Researcher: What surface of the target does this nanobody cover?

Modeller: It covers a mostly helical face of EsiB, the bacterial secretory immunoglobulin A-binding protein, where hydrophobic side chains lie among charged ones. The structures and binding outcomes here are all computed, with no affinity measurements behind them.

Researcher: The target sequence is: MQMPSDDSLARRIESLRFAAEDGHVESMFLLGTAYAQGKGVPRDDALAARWFHQAARKGHARARTSLAYLYSVGRGVRRDPVLAYVLLSQAVAEGDPLARDLIVRLRRCLTPQQLKEAEKRVAKQLAGTR

The starting nanobody is: QVQLQESGGGLVQAGGSLRLSCAASERMGSIAVMGWFRQGPGKEREFAAAIIWSGGSTYYADSVKGRFTISRDNDKNTVYLQMNSLKPDDTAVYYCAAVESNIFGSVSDEYSYDYWGQGTQVTVSS

Backbone model:
Amino acid sequence: MQMPSDDSLARRIESLRFAAEDGHVESMFLLGTAYAQGKGVPRDDALAARWFHQAARKGHARARTSLAYLYSVGRGVRRDPVLAYVLLSQAVAEGDPLARDLIVRLRRCLTPQQLKEAEKRVAKQLAGTR
Amino acid sequence: QVQLQESGGGLVQAGGSLRLSCAASERMGSIAVMGWFRQGPGKEREFAAAIIWSGGSTYYADSVKGRFTISRDNDKNTVYLQMNSLKPDDTAVYYCAAVESNIFGSVSDEYSYDYWGQGTQVTVSS
Repeated sequence: MQMPSDDSLARRIESLRFAAEDGHVESMFLLGTAYAQGKGVPRDDALAARWFHQAARKGHARARTSLAYLYSVGRGVRRDPVLAYVLLSQAVAEGDPLARDLIVRLRRCLTPQQLKEAEKRVAKQLAGTR
Repeated sequence: QVQLQESGGGLVQAGGSLRLSCAASERMGSIAVMGWFRQGPGKEREFAAAIIWSGGSTYYADSVKGRFTISRDNDKNTVYLQMNSLKPDDTAVYYCAAVESNIFGSVSDEYSYDYWGQGTQVTVSS
């Protein structure tokens, strides 16, 4: 069997919930991905965003990228492409190569005004961390 | 539905090299990921390598870093796994895997991939 079965997915979701509720950061991220895609659970973008946020707060770079995408398109959260850019900038700094690809794409979708605001917020963030 | 066809497996002596190919039946989008997993005798399937399609960022399991190289050919919708300095421990069935978007996934997590090849056997003799 090359692909996981429905039974395997159900057991995986149960295990992820237990571990995420116990504070395991990778499990928070993976549970978020399951909700965002409806894999083993009904799709729930709001719940996905909450789990990604929890993982991102604990330093999970890919979770920050995933959360940024949700903001960029308004899935489970109010659309906020400026915040999405700021989050992707943080994820790039944390070393997520997918964030490097996505920030280029997002930049092309921002208005000049939005880009100016996003870069201002990124610059303040960098100045504040010195 | 994306279909994946692996080729290039076989028998090789320790220290030798082998190159696997995986052709996708459809053009891969820019944020797609293709990768390789392997399952040795009596072992669980494990991540080996992956590449994000448009940016070309590559990922490797620690056990293969420096010996395996993943690459792609956009025109042929194909990824390659160049395997050098092969060891008996590299003996496994190698599976190609793909997903159209890895925004909600991890390259090393088999559950993040939606499409799978049938596998190709690699046997490394001492």

Numbering runs sequentially along each chain, without an antibody scheme. What does F104Y/Y111F/Y113L in the binder's CDR3 do?

Modeller: It is predicted to diminish binding sharply, so the start remains the running best. Binder F104 nestles among target T33, A36, Q37, F52, S66, Y69, L70 and R75. Tyrosine keeps most of that packing and adds hydrogen bonds to target T33 and R75. Y111F removes a hydrogen bond to target S8, while either residue at 113 only grazes target K39. No swap can be blamed separately.

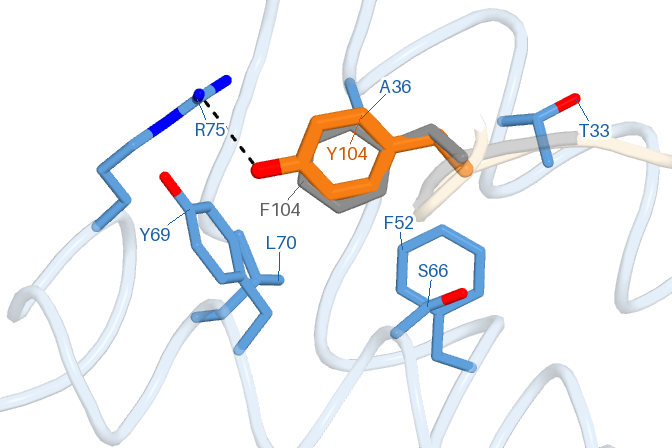
F104Y is shown with the old side chain gray, the new one orange, and target residues including F52, Y69 and R75 blue. In every panel, a dashed line is a polar contact in that particular model; a bond that most other predictions lack is treated as absent in the text.

Researcher: What about N102A, also in CDR3?

Modeller: This swap is predicted to boost binding and is carried forward. Asparagine only brushes target R62 and L98, whereas alanine packs against L98. Binder S54 gains a hydrogen bond to target D101 and binder S57 meets target P97, though binder G105 loses its backbone bond to target R62. A small nonpolar residue may let the loops settle more snugly.

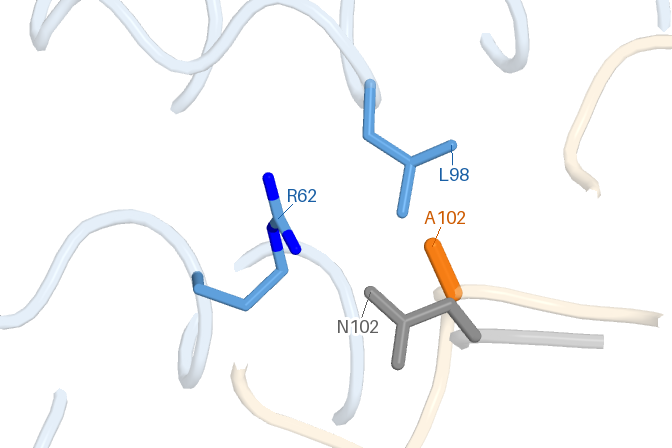
N102A is shown with target R62 and L98.

Researcher: And S57T in CDR2?

Modeller: Predicted binding is essentially unchanged, so the running best keeps serine. Both residues rest against target P97, and the extra methyl group seems to add little.

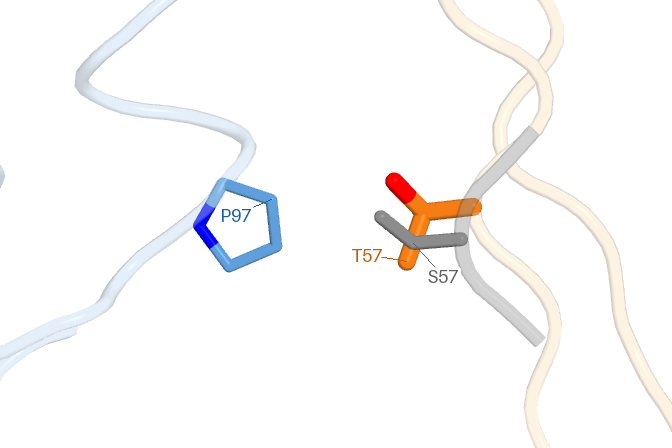
S57T is shown beside target P97.

Researcher: How does I31A/S54D/D114E fare, with one swap in each CDR?

Modeller: The prediction is diminished binding, and the set is dropped. Alanine at 31 nearly loses isoleucine's contact with target L98. Aspartate at 54 replaces a hydrogen bond to target D101 with a negative charge beside that acid. Glutamate at 114 keeps aspartate's charge but loses its salt bridge to target K39. Each could contribute.

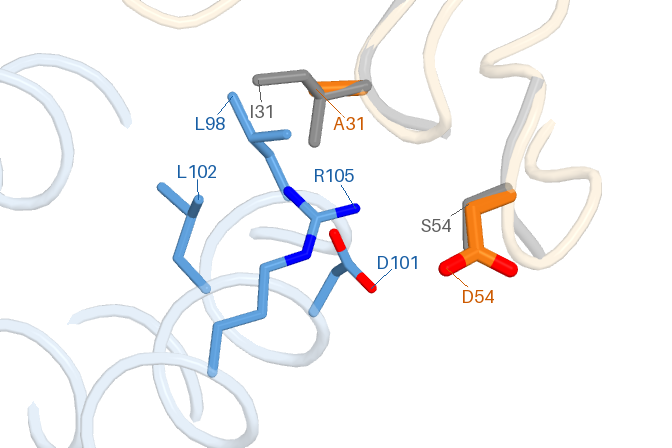
I31A/S54D is shown with target L98, D101, L102 and R105.

Researcher: What happens with Y111R in CDR3?

Modeller: It is predicted to diminish binding greatly, so tyrosine stays. Binder Y111 lies against target P4, L9 and R12, and hydrogen-bonds to target S8 and, through its backbone, K39. Arginine retains only the R12 contact, bringing two positive charges together. The whole pose shifts and CDR1 loses contacts, suggesting that this tyrosine helps anchor the nanobody.

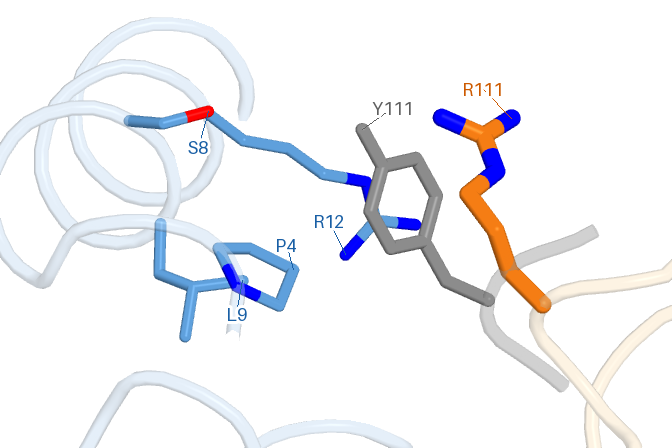
Y111R is shown with target P4, S8, L9 and R12.

Researcher: What does I31L/E100M do?

Modeller: The pair is predicted to boost binding and joins N102A in the running best. In CDR1, isoleucine at 31 packs against target L98, while leucine also reaches target L102 and R105. In CDR3, neither residue at 100 makes a lasting contact. The backbones of binder F104 and G105 gain hydrogen bonds to target Q37 and R62, respectively, although binder A102 loses its packing. Leucine's broader fit is a plausible cause, but E100M may contribute indirectly.

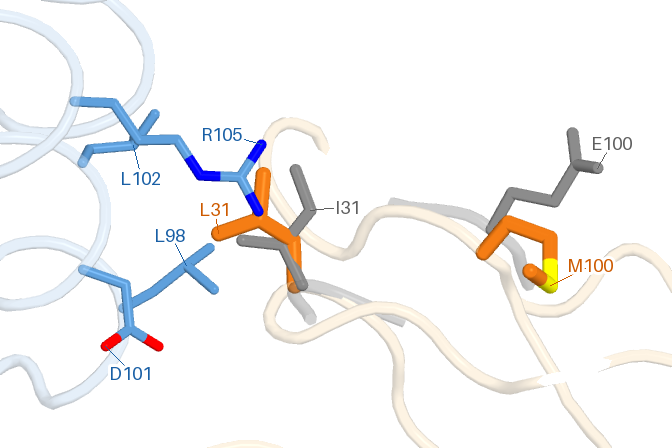
I31L/E100M is shown with target L98, D101, L102 and R105.

Researcher: How about S30T/S54P/F104Y, across the three CDRs?

Modeller: Predicted binding is strongly diminished, and none is kept. Threonine at 30 loses serine's hydrogen bond to target R105. Proline at 54 loses the bond to target D101 and may constrain CDR2. Tyrosine at 104 again bonds to target R75, but gives up packing on target T33 and S66 and the backbone bond to Q37. Both rounds with F104Y fare badly, though neither isolates it.

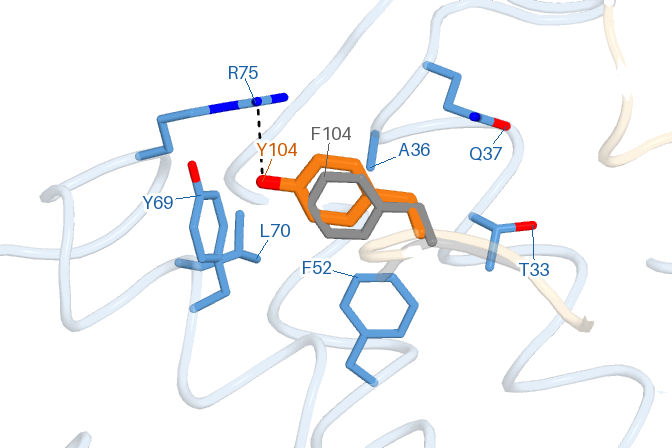
F104Y is shown with target residues including Q37, F52, Y69 and R75.

Researcher: What comes of L31M/I103L, in CDR1 and CDR3?

Modeller: These swaps are predicted to diminish binding and are set aside. Methionine at 31 keeps target L98 and L102 but loses R105. Leucine at 103 retains target Y69 and the backbone bond to S66, while trading target L102 for T65. Binder G105 also loses its bond to target R62. Since both positions stay hydrophobic, shape probably matters.

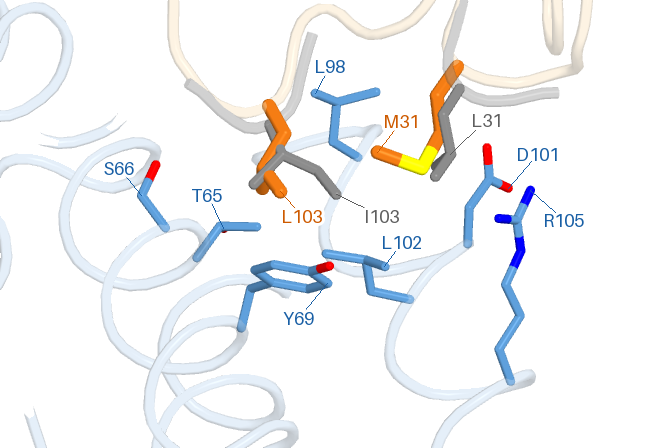
L31M/I103L is shown with target residues including T65, Y69, L102 and R105.

Researcher: And F104I/S106R in CDR3?

Modeller: It is predicted to diminish binding severely, leaving the running best as it is. Isoleucine at 104 abandons phenylalanine's pocket and meets target L98 instead, and binder I103 loses its backbone bond to target S66. Arginine at 106 forms a salt bridge with target E26, which serine only skims. That gain apparently cannot offset the rearranged loop.

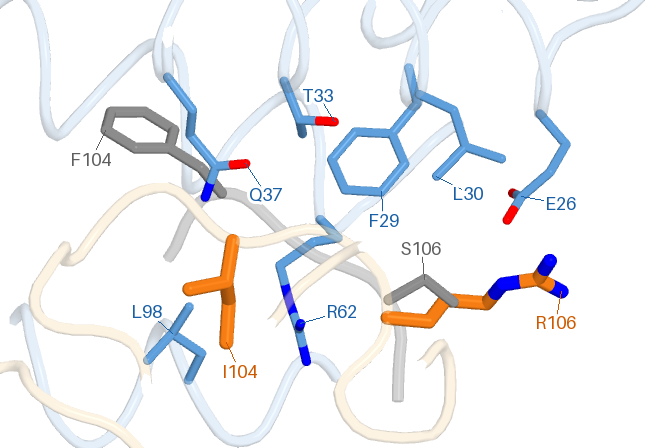
F104I/S106R is shown with target residues including E26, T33, Q37 and L98.

Researcher: What does S106F do alone?

Modeller: Greatly diminished binding is predicted, so serine stays. It lightly touches target E26, F29 and L30, while phenylalanine makes only glancing contact with target F29 and R62. The contacts don't explain so large an effect.

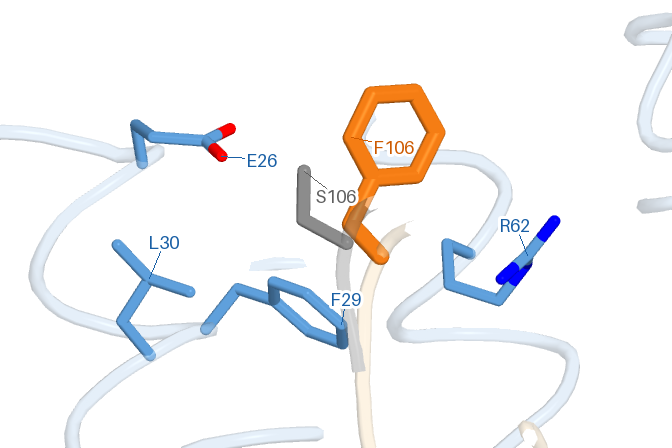
S106F is shown with target E26, F29, L30 and R62.

Researcher: How does S54G/S57T/S108T, in CDR2 and CDR3, turn out?

Modeller: This round is predicted to boost binding, and all three swaps enter the running best. Glycine at 54 gives up the hydrogen bond to target D101, threonine at 57 still rests on target P97, and neither residue at 108 holds a contact. Binder framework residue R45 gains packing against target M1. These contacts offer no clear explanation, and S57T alone is neutral in the earlier design. Glycine's flexibility might help CDR2 settle.

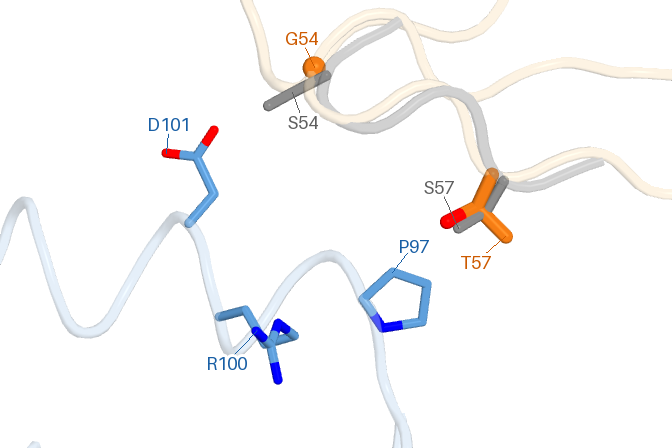
S54G/S57T is shown with target P97, R100 and D101.

Researcher: What about I52W in CDR2?

Modeller: Tryptophan is predicted to diminish binding and is not adopted. It keeps isoleucine's packing against target P97 and L98 and adds D101, but binder R45 loses target M1. The bulky ring may nudge the nanobody into a less favorable position.

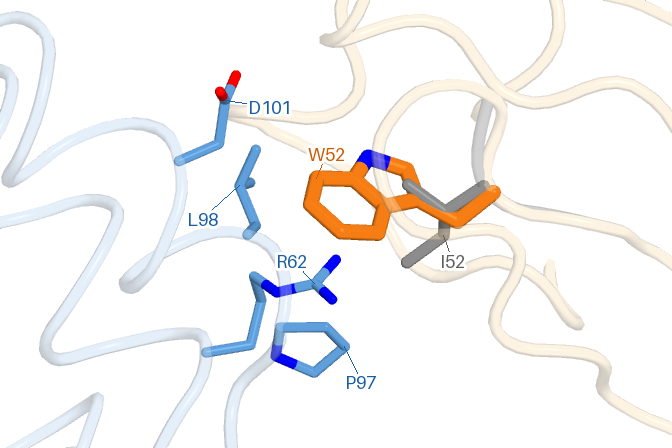
I52W is shown with target R62, P97, L98 and D101.

Researcher: What follows from S30R/L31W/A102E, in CDR1 and CDR3?

Modeller: The trio is predicted to diminish binding steeply and is discarded. Binder S30 now hydrogen-bonds to target D101 and R105, and arginine replaces those bonds with a like charge near R105. Tryptophan at 31 keeps leucine's partners. Glutamate at 102 packs against target Y69, whereas alanine brushes target R62 and L98. Binder I103 moves into the pocket around target A36 and F52, so both repulsion and a displaced CDR3 could be involved.

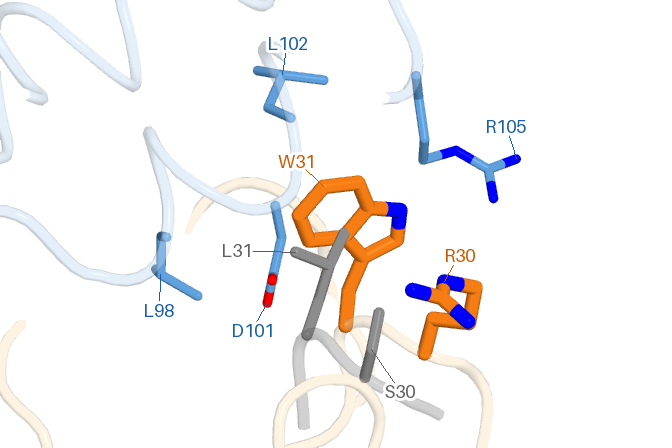
S30R/L31W is shown with target L98, D101, L102 and R105.

Researcher: And I52L in CDR2?

Modeller: Predicted binding holds about level, so isoleucine remains. Leucine covers the same target P97 and L98, and binder A102 gains a backbone bond to target R62. This patch seems to accept either medium-sized aliphatic residue.

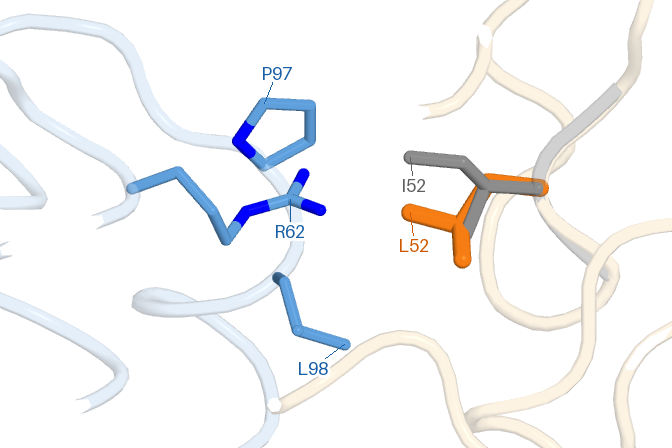
I52L is shown with target R62, P97 and L98.

Researcher: How does L31N/S101L/A102N do, in CDR1 and CDR3?

Modeller: It is predicted to diminish binding by a wide margin and is not kept. Leucine at 31 packs against target D101, L102 and R105, but polar asparagine meets only L98, and neighboring binder S30 loses its hydrogen bonds. Position 101 has no stable contact either way. Asparagine at 102 gains a backbone bond to target R62, while binder T57 leaves target P97. A loosened CDR1 may account for part of the loss.

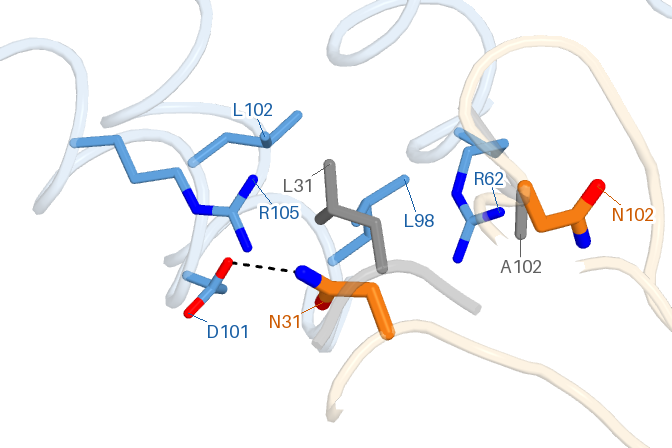
L31N/A102N is shown with target R62, L98, D101, L102 and R105.

Researcher: Which design is best overall?

Modeller: The one carrying I31L/S54G/S57T/E100M/A102's alanine/S108T, that alanine coming from N102A. Together these swaps are predicted to boost binding greatly over the start, with a confidently modelled interface. Its sequence is: QVQLQESGGGLVQAGGSLRLSCAASERMGSLAVMGWFRQGPGKEREFAAAIIWGGGTTYYADSVKGRFTISRDNDKNTVYLQMNSLKPDDTAVYYCAAVMSAIFGSVTDEYSYDYWGQGTQVTVSS

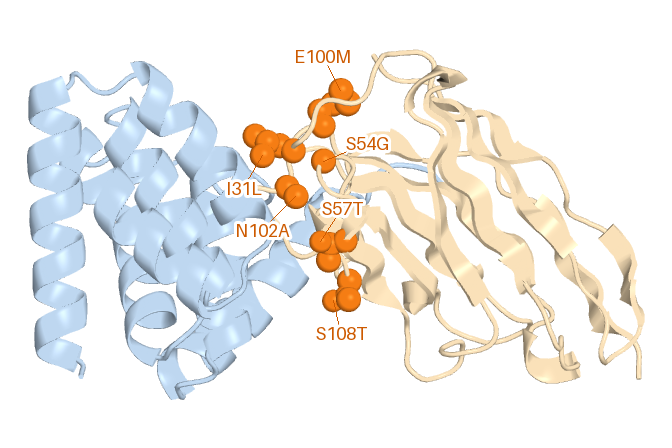
The final complex shows the target in pale blue and the binder in pale orange, with side chains that differ from the start as orange spheres.

Researcher: What does this target want from a binder?

Modeller: The predictions favor two aromatic anchors in CDR3: F104 in the pocket lined by target F52, Y69 and L70, and Y111 against target P4, L9 and R12, bonding to S8. Binder I103 packs beside the pocket, and binder D109 and D114 pair with target R12 and K39, respectively.

Along the target helix from P97 to R105, they favor a small hydrogen-bonding residue at binder position 30, leucine at 31, and isoleucine or leucine at 52. Small residues appear to suit binder positions 54, 102 and 106.

They disfavor large aromatics at binder positions 52 and 106, and arginine in place of Y111. Replacing binder F104, or putting like charges beside target D101 or R105, also looks unfavorable, though that evidence comes only from combined swaps.